# Editing an antibody against a tail assembly chaperone

The target is a tail assembly chaperone: MILQTANGPKEIKVADLDFTNLMCDLEDHDVDVMGLLDDDTRENMKIFKTIRAIIAVLTGTKDLTKAGKILSEHLKYGGSMDEVMEAFTEAMKTAGFGEEAEEPPKSGGKKTKAATE

The starting antibody Fv, numbered sequentially along each chain, is: VH: DVQLQESGPSLVKPSQTLSLTCSVTGDSVSKKFWSWIRKFPGNRLEYMGYVFISGSSSYNPSLKSRISITRDTSKNQYYLDLNSVTTEDTATYYCANGFLEYWGQGTLVTVSA VL: DIVLTQSPATLSVTPGNSVSLSCRASQSDELAFHWYQQKSHESPRLLIKFVSILDSGIPSRFSGSGSGTDFTLSINSVETEDFGMYFCQQFDFPRATFGGGTKLEIK

Structure prediction before any mutation:
């Protein structure tokens, strides 16, 4: 993930994520991952708070105030919200989640749904 | 680097379907969400809806019965279809990224007999 | 439904003077509030994002402020290239809502 900073662009490697830890970390920051993928639940989502939580998870920052500063700096120095969403999508695909193809396989395939709820 | 370009007819007859294409270069349609907006004569902007990262779409309630926004990831394009148009649908139509940070140049569509 | 009310509808100013444009939201607990400029024959250009963050390449004479339901775009020492339409915009995800616009014109 490329974040813009006062000192130029900085690559942030997505933390070593496995599916269970990624989902737990997002839930700990009140991110409804299934809501991001499901149209029926997106209507009431606080997009700014959700993106801040995504930043916290993807950078390994445990403090939402620090994650908010990271987001604000990114936006100030020419970054976009789209770049944050792209990084989240890539992280979810790496964890085996968010495929757009056919319905998930019955057996022997990867699970794309959260197990934490 | 990222460019959005609207294309389609500039004149549509009442009761027909208005169909527009947004061609995206320098970015991937499949990795982000993308919006359509229109500007009426008299400078009023109206958000029309988006196609999301999942491929599903959401629409302005005022248009919900007439609108479809879809994408084709192999062509790196997304589309607007507005059914049953009237002269009140005459506007400049813009594509933009989902967060409305960068926009196409716009295309004027006139609905007239 | 969120309604954004911009005032004034038209603002006449002599270049070099400073101005403020107002936008009031009918309700808001979301800070995803933005300002756009649109000149004749151009697409909208993002000026200010998240109330007060200047977009890349926007001159420092532009600034944004506000909280709750009341938001302001300020232009210090208006230049001739600043004339045109200004729109406020707020996300109420999954929708976006625009204000009716303020026309900034030469006095």
């Amino acid at each position: 993930m490329i974040l813009q900073t006062a000192n130029g662009p900085k690559e942030i490697k997505v933390a070593d994520l496995d599916f269970t830890n990624l989902m737990c970390d997002l839930e700990d920051h009140d991110v409804d991952v299934m809501g991001l993928l499901d149209d029926d639940t997106r209507e009431n989502m606080k997009i700014f708070k959700t993106i801040r939580a995504i930043i916290a998870v993807l950078t390994g920052t445990k403090d939402l105030t620090k994650a908010g500063k990271i987001l604000s700096e990114h936006l100030k120095y020419g970054g976009s919200m789209d770049e944050v969403m792209e990084a989240f999508t890539e992280a979810m695909k790496t964890a085996g989640f968010g495929e757009e193809a056919e319905e998930p396989p019955k057996s022997g395939g990867k699970k794309t749904k959260a197990a934490t709820e | 680097d990222v460019q959005l370009q609207e294309s389609g007819p500039s004149l549509v007859k009442p009761s027909q379907t208005l169909s527009l294409t947004c061609s995206v270069t320098g970015d991937s349609v499949s990795k982000k969400f993308w919006s359509w907006i229109r500007k009426f004569p008299g400078n009023r902007l109206e958000y029309m809806g988006y196609v999301f990262i999942s491929g599903s779409s959401s629409y302005n309630p005022s248009l919900k019965s007439r609108i479809s926004i879809t994408r084709d990831t192999s062509k790196n394009q997304y589309y607007l279809d507005l059914n049953s148009v009237t002269t009140e649908d005459t506007a400049t139509y813009y594509c933009a990224n989902g967060f409305l940070e960068y926009w196409g140049q716009g295309t004027l569509v006139t609905v007239s007999a | 439904d969120i309604v954004l009310t911009q005032s004034p509808a038209t603002l006449s100013v002599t270049p070099g003077n400073s101005v403020s444009l107002s936008c009031r939201a009918s309700q808001s607990d979301e800070l995803a509030f933005h300002w756009y400029q649109q000149k004749s024959h151009e697409s909208p250009r993002l000026l200010i994002k998240f109330v007060s963050i200047l977009d890349s390449g926007i001159p420092s004479r532009f600034s944004g402020s506000g909280s709750g339901t009341d938001f302001t775009l300020s232009i210090n020492s208006v230049e001739t290239e600043d004339f045109g339409m200004y729109f406020c915009q707020q996300f109420d995800f999954p929708r976006a809502t625009f204000g009716g616009g303020t026309k900034l014109e030469i006095k």

All structures and binding effects described here are predicted by computation, and none is measured in a laboratory.

## Round 1: What does light-chain I53V do?

This edit is predicted to diminish binding. In CDR-L2, I53 rests against the target's S72 and K76. Valine is one carbon shorter and may not reach that helix as well, but the variant cannot be placed reliably, so its contacts are unknown.

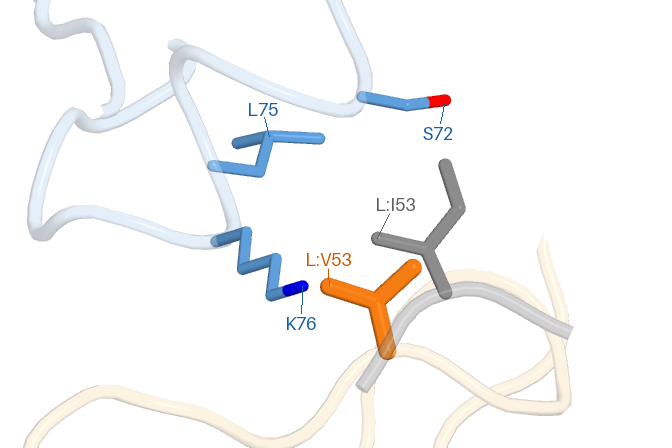
Light-chain I53V is shown with the old side chain gray, the new one orange, and target S72, L75 and K76 blue. Each close-up shows one of several predicted models, with close polar atoms joined by dashes; the discussion ignores those that don't recur across predictions.

## Round 2: How does heavy-chain I53A fare?

Predicted binding diminishes sharply, and the starting design stays. This CDR-H2 isoleucine only grazes target M85 and T89, which hardly explains so large a loss. Its bulk may support the loop, though the alanine variant gives no dependable structure to check.

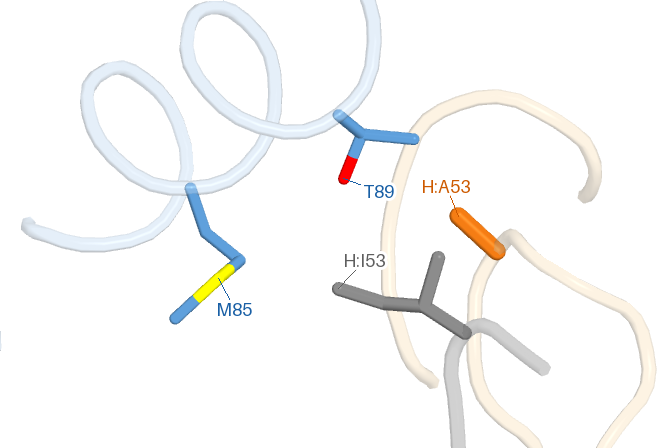
Heavy-chain I53A appears beside target M85 and T89.

## Round 3: What follows from light-chain F93W?

The edit is predicted to boost binding and is carried forward. In CDR-L3, phenylalanine lies against target I47. Tryptophan keeps that contact, extends to target R42 and M45, and hydrogen-bonds to the R42 backbone.

Its larger ring carries an NH donor that phenylalanine lacks. The added surface and bond apparently outweigh the loss of a salt bridge between heavy-chain K31 and target E86.

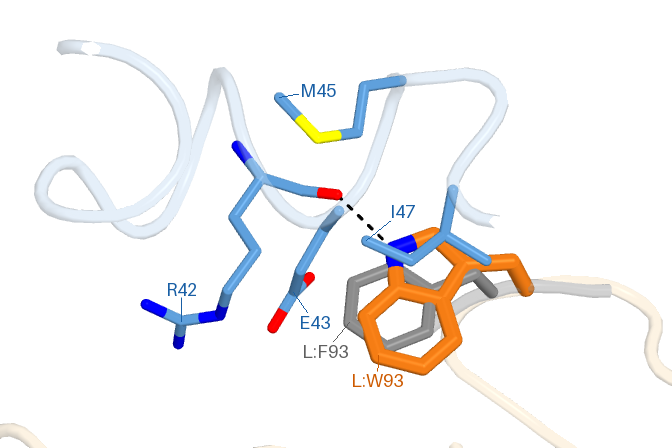
Target R42, E43, M45 and I47 are drawn around light-chain F93W.

## Round 4: What happens with heavy-chain Y50S?

Serine is predicted to diminish binding relative to the best design so far. The CDR-H2 tyrosine hydrogen-bonds to target R42, whereas serine makes no lasting contact, probably because its hydroxyl cannot reach.

The antibody also shifts. Heavy-chain F52 leaves target R42 for D38 and D39, and heavy-chain F33 meets target M85. Hydrogen bonds disappear between heavy-chain S56 and target D39, and between light-chain W93 and the target's R42 backbone.

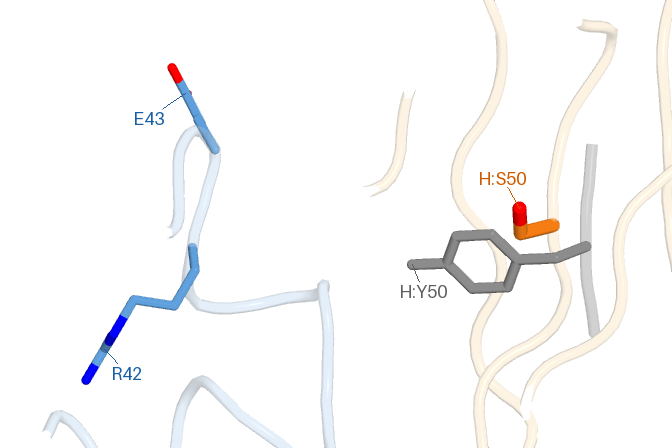
Heavy-chain Y50S is shown with target R42 and E43.

## Round 5: How does heavy-chain F99W affect binding?

A boost in binding is predicted, so this edit joins light-chain F93W. In CDR-H3, F99 sits against target I51, M81, D82 and M85. Tryptophan retains these and adds target I47 and F48, suggesting that it fills this largely hydrophobic patch more completely. Nearby, heavy-chain E101 gains a hydrogen bond to target S80.

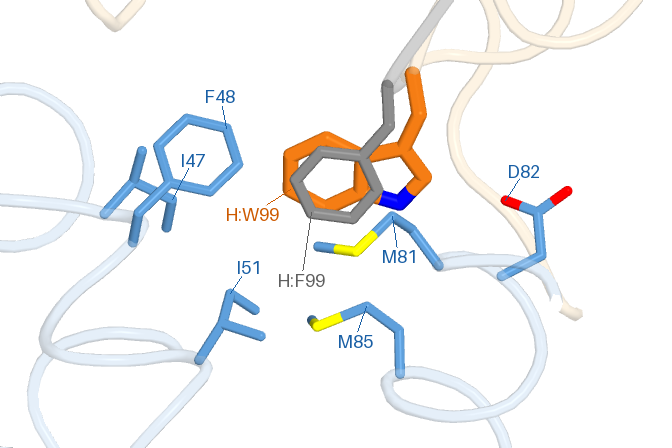
Heavy-chain F99W appears among target I47, F48, I51, M81, D82 and M85.

## Round 6: What comes of light-chain F91L?

It is predicted to diminish binding greatly. The CDR-L3 phenylalanine leans on target F48, while leucine meets target I47 instead. The antibody moves, and heavy-chain E101 loses its hydrogen bond to target S80. Leucine is also hydrophobic, so the missing feature may be contact between aromatic rings.

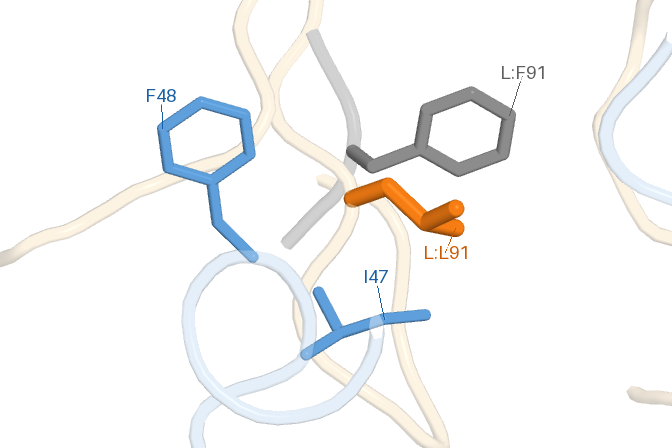
Light-chain F91L is drawn with target I47 and F48.

## Round 7: What does heavy-chain I53T do?

Threonine is predicted to diminish binding severely. In the best design so far, this isoleucine contacts target M85; with threonine, the binding arrangement is uncertain. Alanine and threonine both remove hydrophobic bulk, which may be what matters here. Threonine's branched shape alone seems insufficient.

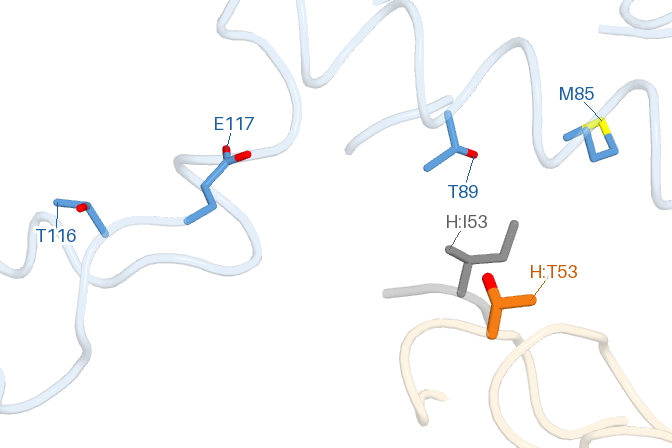
Heavy-chain I53T is shown with target residues including M85 and T89.

## Round 8: How does heavy-chain S58I fare?

Modelled binding diminishes steeply. This CDR-H2 serine hydrogen-bonds to target E43. Isoleucine has no hydroxyl and would put a larger, oily group beside a charge. That mismatch is a plausible cause, although no trustworthy placement emerges for the variant.

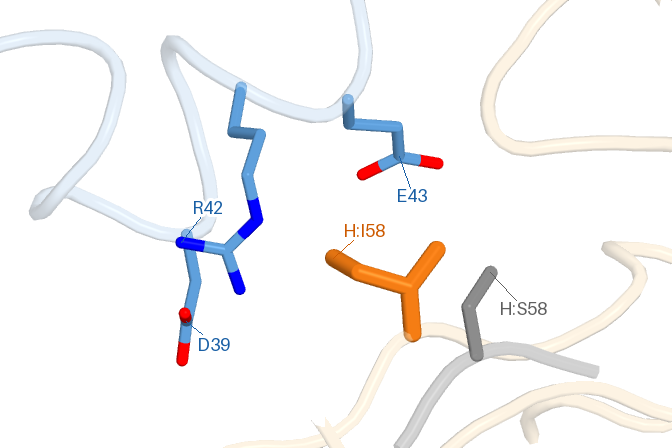
Target D39, R42 and E43 accompany heavy-chain S58I.

## Round 9: What happens with light-chain P94I?

This edit is predicted to diminish binding by a wide margin. Proline in CDR-L3 lies against target E43, but isoleucine contacts target I47 in a shifted complex. Heavy-chain F52 loses its contact with target R42, while heavy-chain S56 and N97 lose their hydrogen bonds to target D39 and D82, respectively. Proline restricts the backbone and may hold the loop in a shape that keeps both chains aligned on the target.

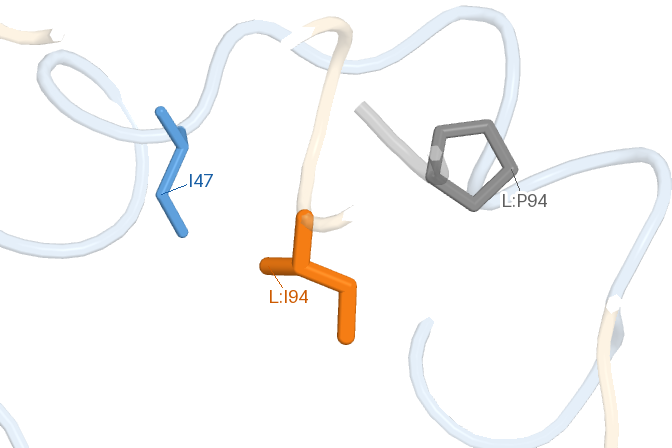
Light-chain P94I appears near target I47, with the old binder laid onto the new pose.

## Round 10: What is the effect of heavy-chain E101S?

Binding is predicted to diminish sharply. The CDR-H3 glutamate nestles against target S80 and M81, hydrogen-bonding to S80 and to the M81 backbone. Serine holds no consistent contact, and the antibody repositions. Target D82 gains a hydrogen bond from heavy-chain W99 but loses one from heavy-chain Y102, and light-chain I53 parts from target S72.

Glutamate does sit near the like-charged target D82, but its hydrogen bonds seem to be worth more than relief from that repulsion.

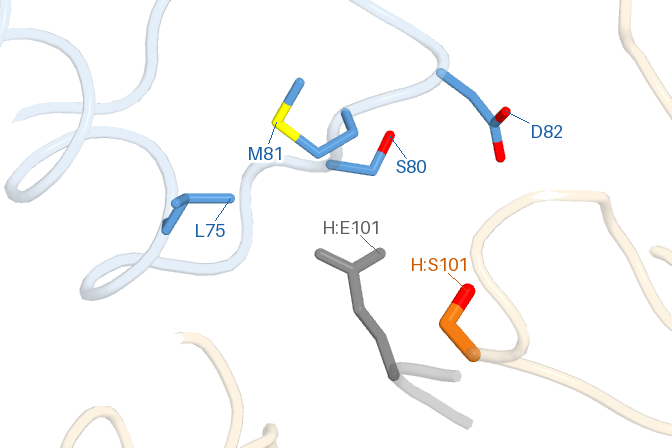
Heavy-chain E101S is drawn with target L75, S80, M81 and D82.

## Round 11: What follows from heavy-chain F52L?

Leucine is predicted to diminish binding greatly. The phenylalanine in CDR-H2 contacts target L36 and R42, and a flat ring suits both a hydrophobic neighbour and the face of an arginine. Leucine may cover them poorly, though the variant's position is too uncertain to tell.

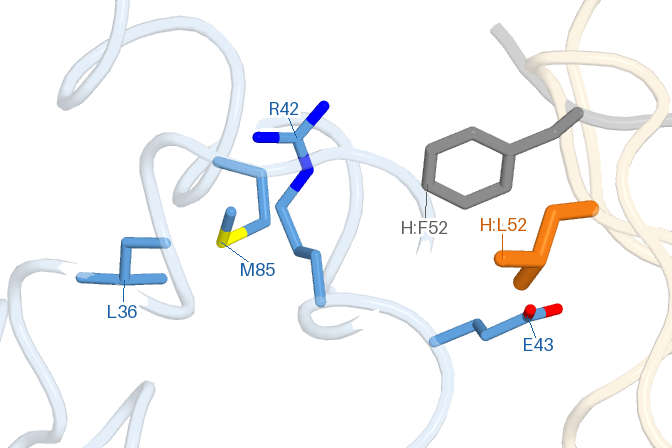
Target L36, R42, E43 and M85 are shown with heavy-chain F52L.

## Round 12: How does heavy-chain S57L affect binding?

The prediction is diminished binding. This CDR-H2 serine only brushes target E43, and leucine makes similarly faint contact with target D39. Elsewhere, heavy-chain F52 separates from target R42, and heavy-chain E101 loses its hydrogen bond to target S80. The cost therefore looks indirect, with added bulk perhaps disturbing the fit.

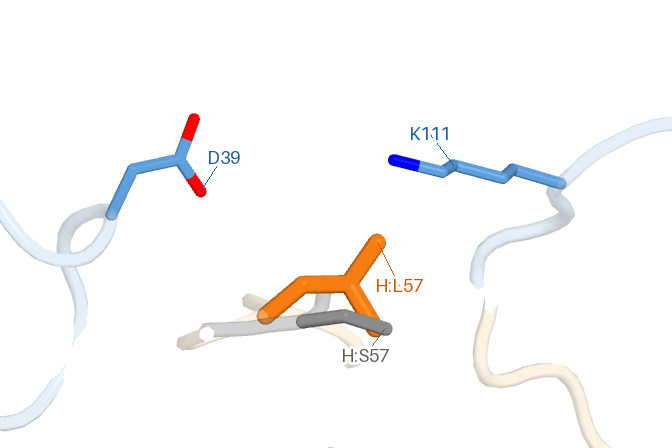
Heavy-chain S57L appears with target D39 and K111, with the old binder superimposed on the new pose.

## Round 13: What comes of light-chain F50R?

Arginine is predicted to diminish binding severely. In CDR-L2, phenylalanine sits among target F48, L75 and M81, all hydrophobic. The variant yields no reliable arrangement, but burying a positive charge in such a patch is likely to be costly.

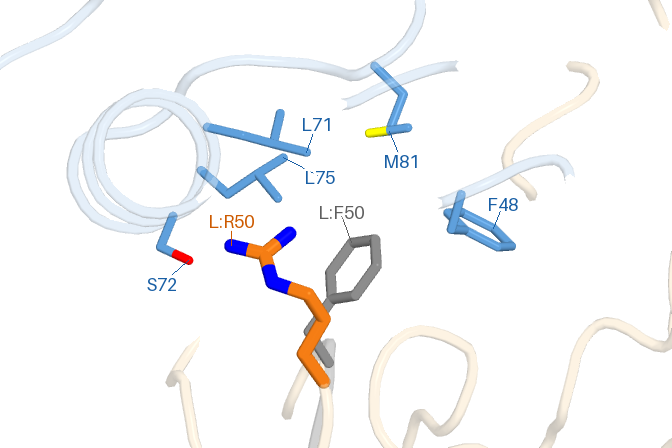
Light-chain F50R, laid onto the earlier design's pose, is shown with target F48, L71, S72, L75 and M81.

## Round 14: What does light-chain A32G do?

Glycine is predicted to boost binding and becomes part of the best design so far. Alanine in CDR-L1 presses against target F48, whereas glycine only skims it, and heavy-chain F52 gains contact with target M85. The reduced local contact does not itself explain the gain. Removing the methyl group may make room or loosen the loop, letting the surfaces settle together.

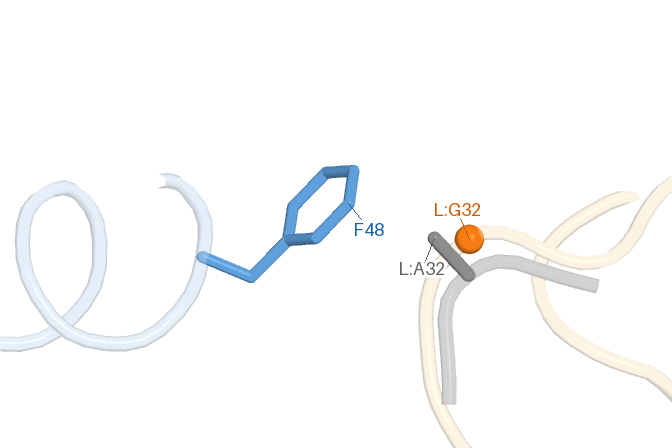
Light-chain A32G is drawn beside target F48.

## Round 15: How does light-chain F91L fare alongside G32?

Again, the edit is predicted to diminish binding greatly. Phenylalanine's contact with target F48 gives way to a glancing one between leucine and target I47, and heavy-chain F52 loses contact with target L36. A large loss with either alanine or glycine at light-chain position 32 strengthens the inference that the ring matters.

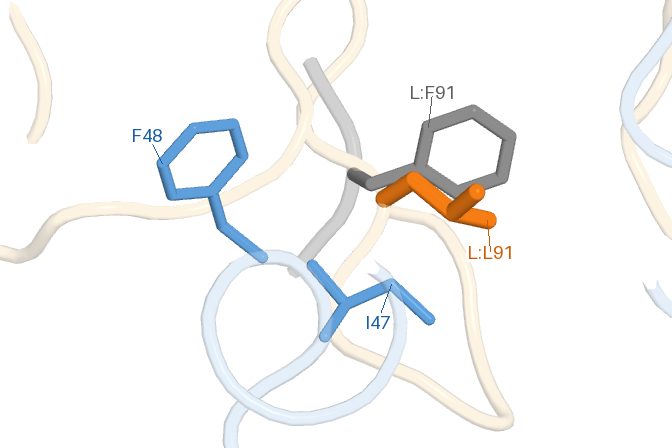
Target I47 and F48 appear with light-chain F91L.

## The resulting design

The best design overall carries light-chain F93W, heavy-chain F99W and light-chain A32G: VH: DVQLQESGPSLVKPSQTLSLTCSVTGDSVSKKFWSWIRKFPGNRLEYMGYVFISGSSSYNPSLKSRISITRDTSKNQYYLDLNSVTTEDTATYYCANGWLEYWGQGTLVTVSA VL: DIVLTQSPATLSVTPGNSVSLSCRASQSDELGFHWYQQKSHESPRLLIKFVSILDSGIPSRFSGSGSGTDFTLSINSVETEDFGMYFCQQFDWPRATFGGGTKLEIK

Together, these edits are predicted to boost binding greatly over the start, although the modelled interface is only moderately certain.

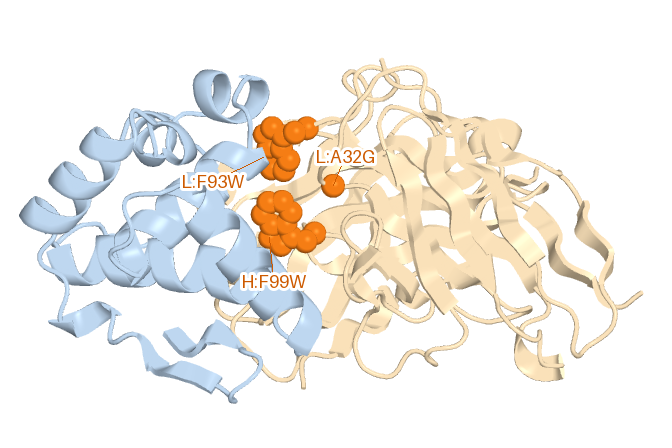
The whole final complex shows the target in pale blue, the binder in pale orange, and side chains that differ from the start as orange spheres.

## What this target wants from a binder

The predictions favor large aromatic side chains against the target's hydrophobic surface of I47, F48, I51, L75, M81 and M85. Heavy-chain W99 and light-chain F50 and F91 cover much of it, with isoleucine at position 53 of each chain at its edges. Beside target F48, light-chain position 32 does better with glycine than alanine.

Around target R42, they favor heavy-chain F52 for packing, plus rings that can hydrogen-bond at heavy-chain Y50 and light-chain W93. Small hydroxyl side chains at heavy-chain S56 and S58 pair with target D39 and E43. Heavy-chain E101 holds the target's S80 and M81, heavy-chain N97 and Y102 hydrogen-bond to target D82, and heavy-chain K32 offers a positive charge to target D82 and E86.

The predictions argue against shrinking the contacting aromatics or those isoleucines, placing charge in the hydrophobic patch, adding oily bulk at heavy-chain 57 or 58, and giving up light-chain P94. They also favor keeping the reach and hydrogen bonds of heavy-chain E101, despite the negative charge nearby.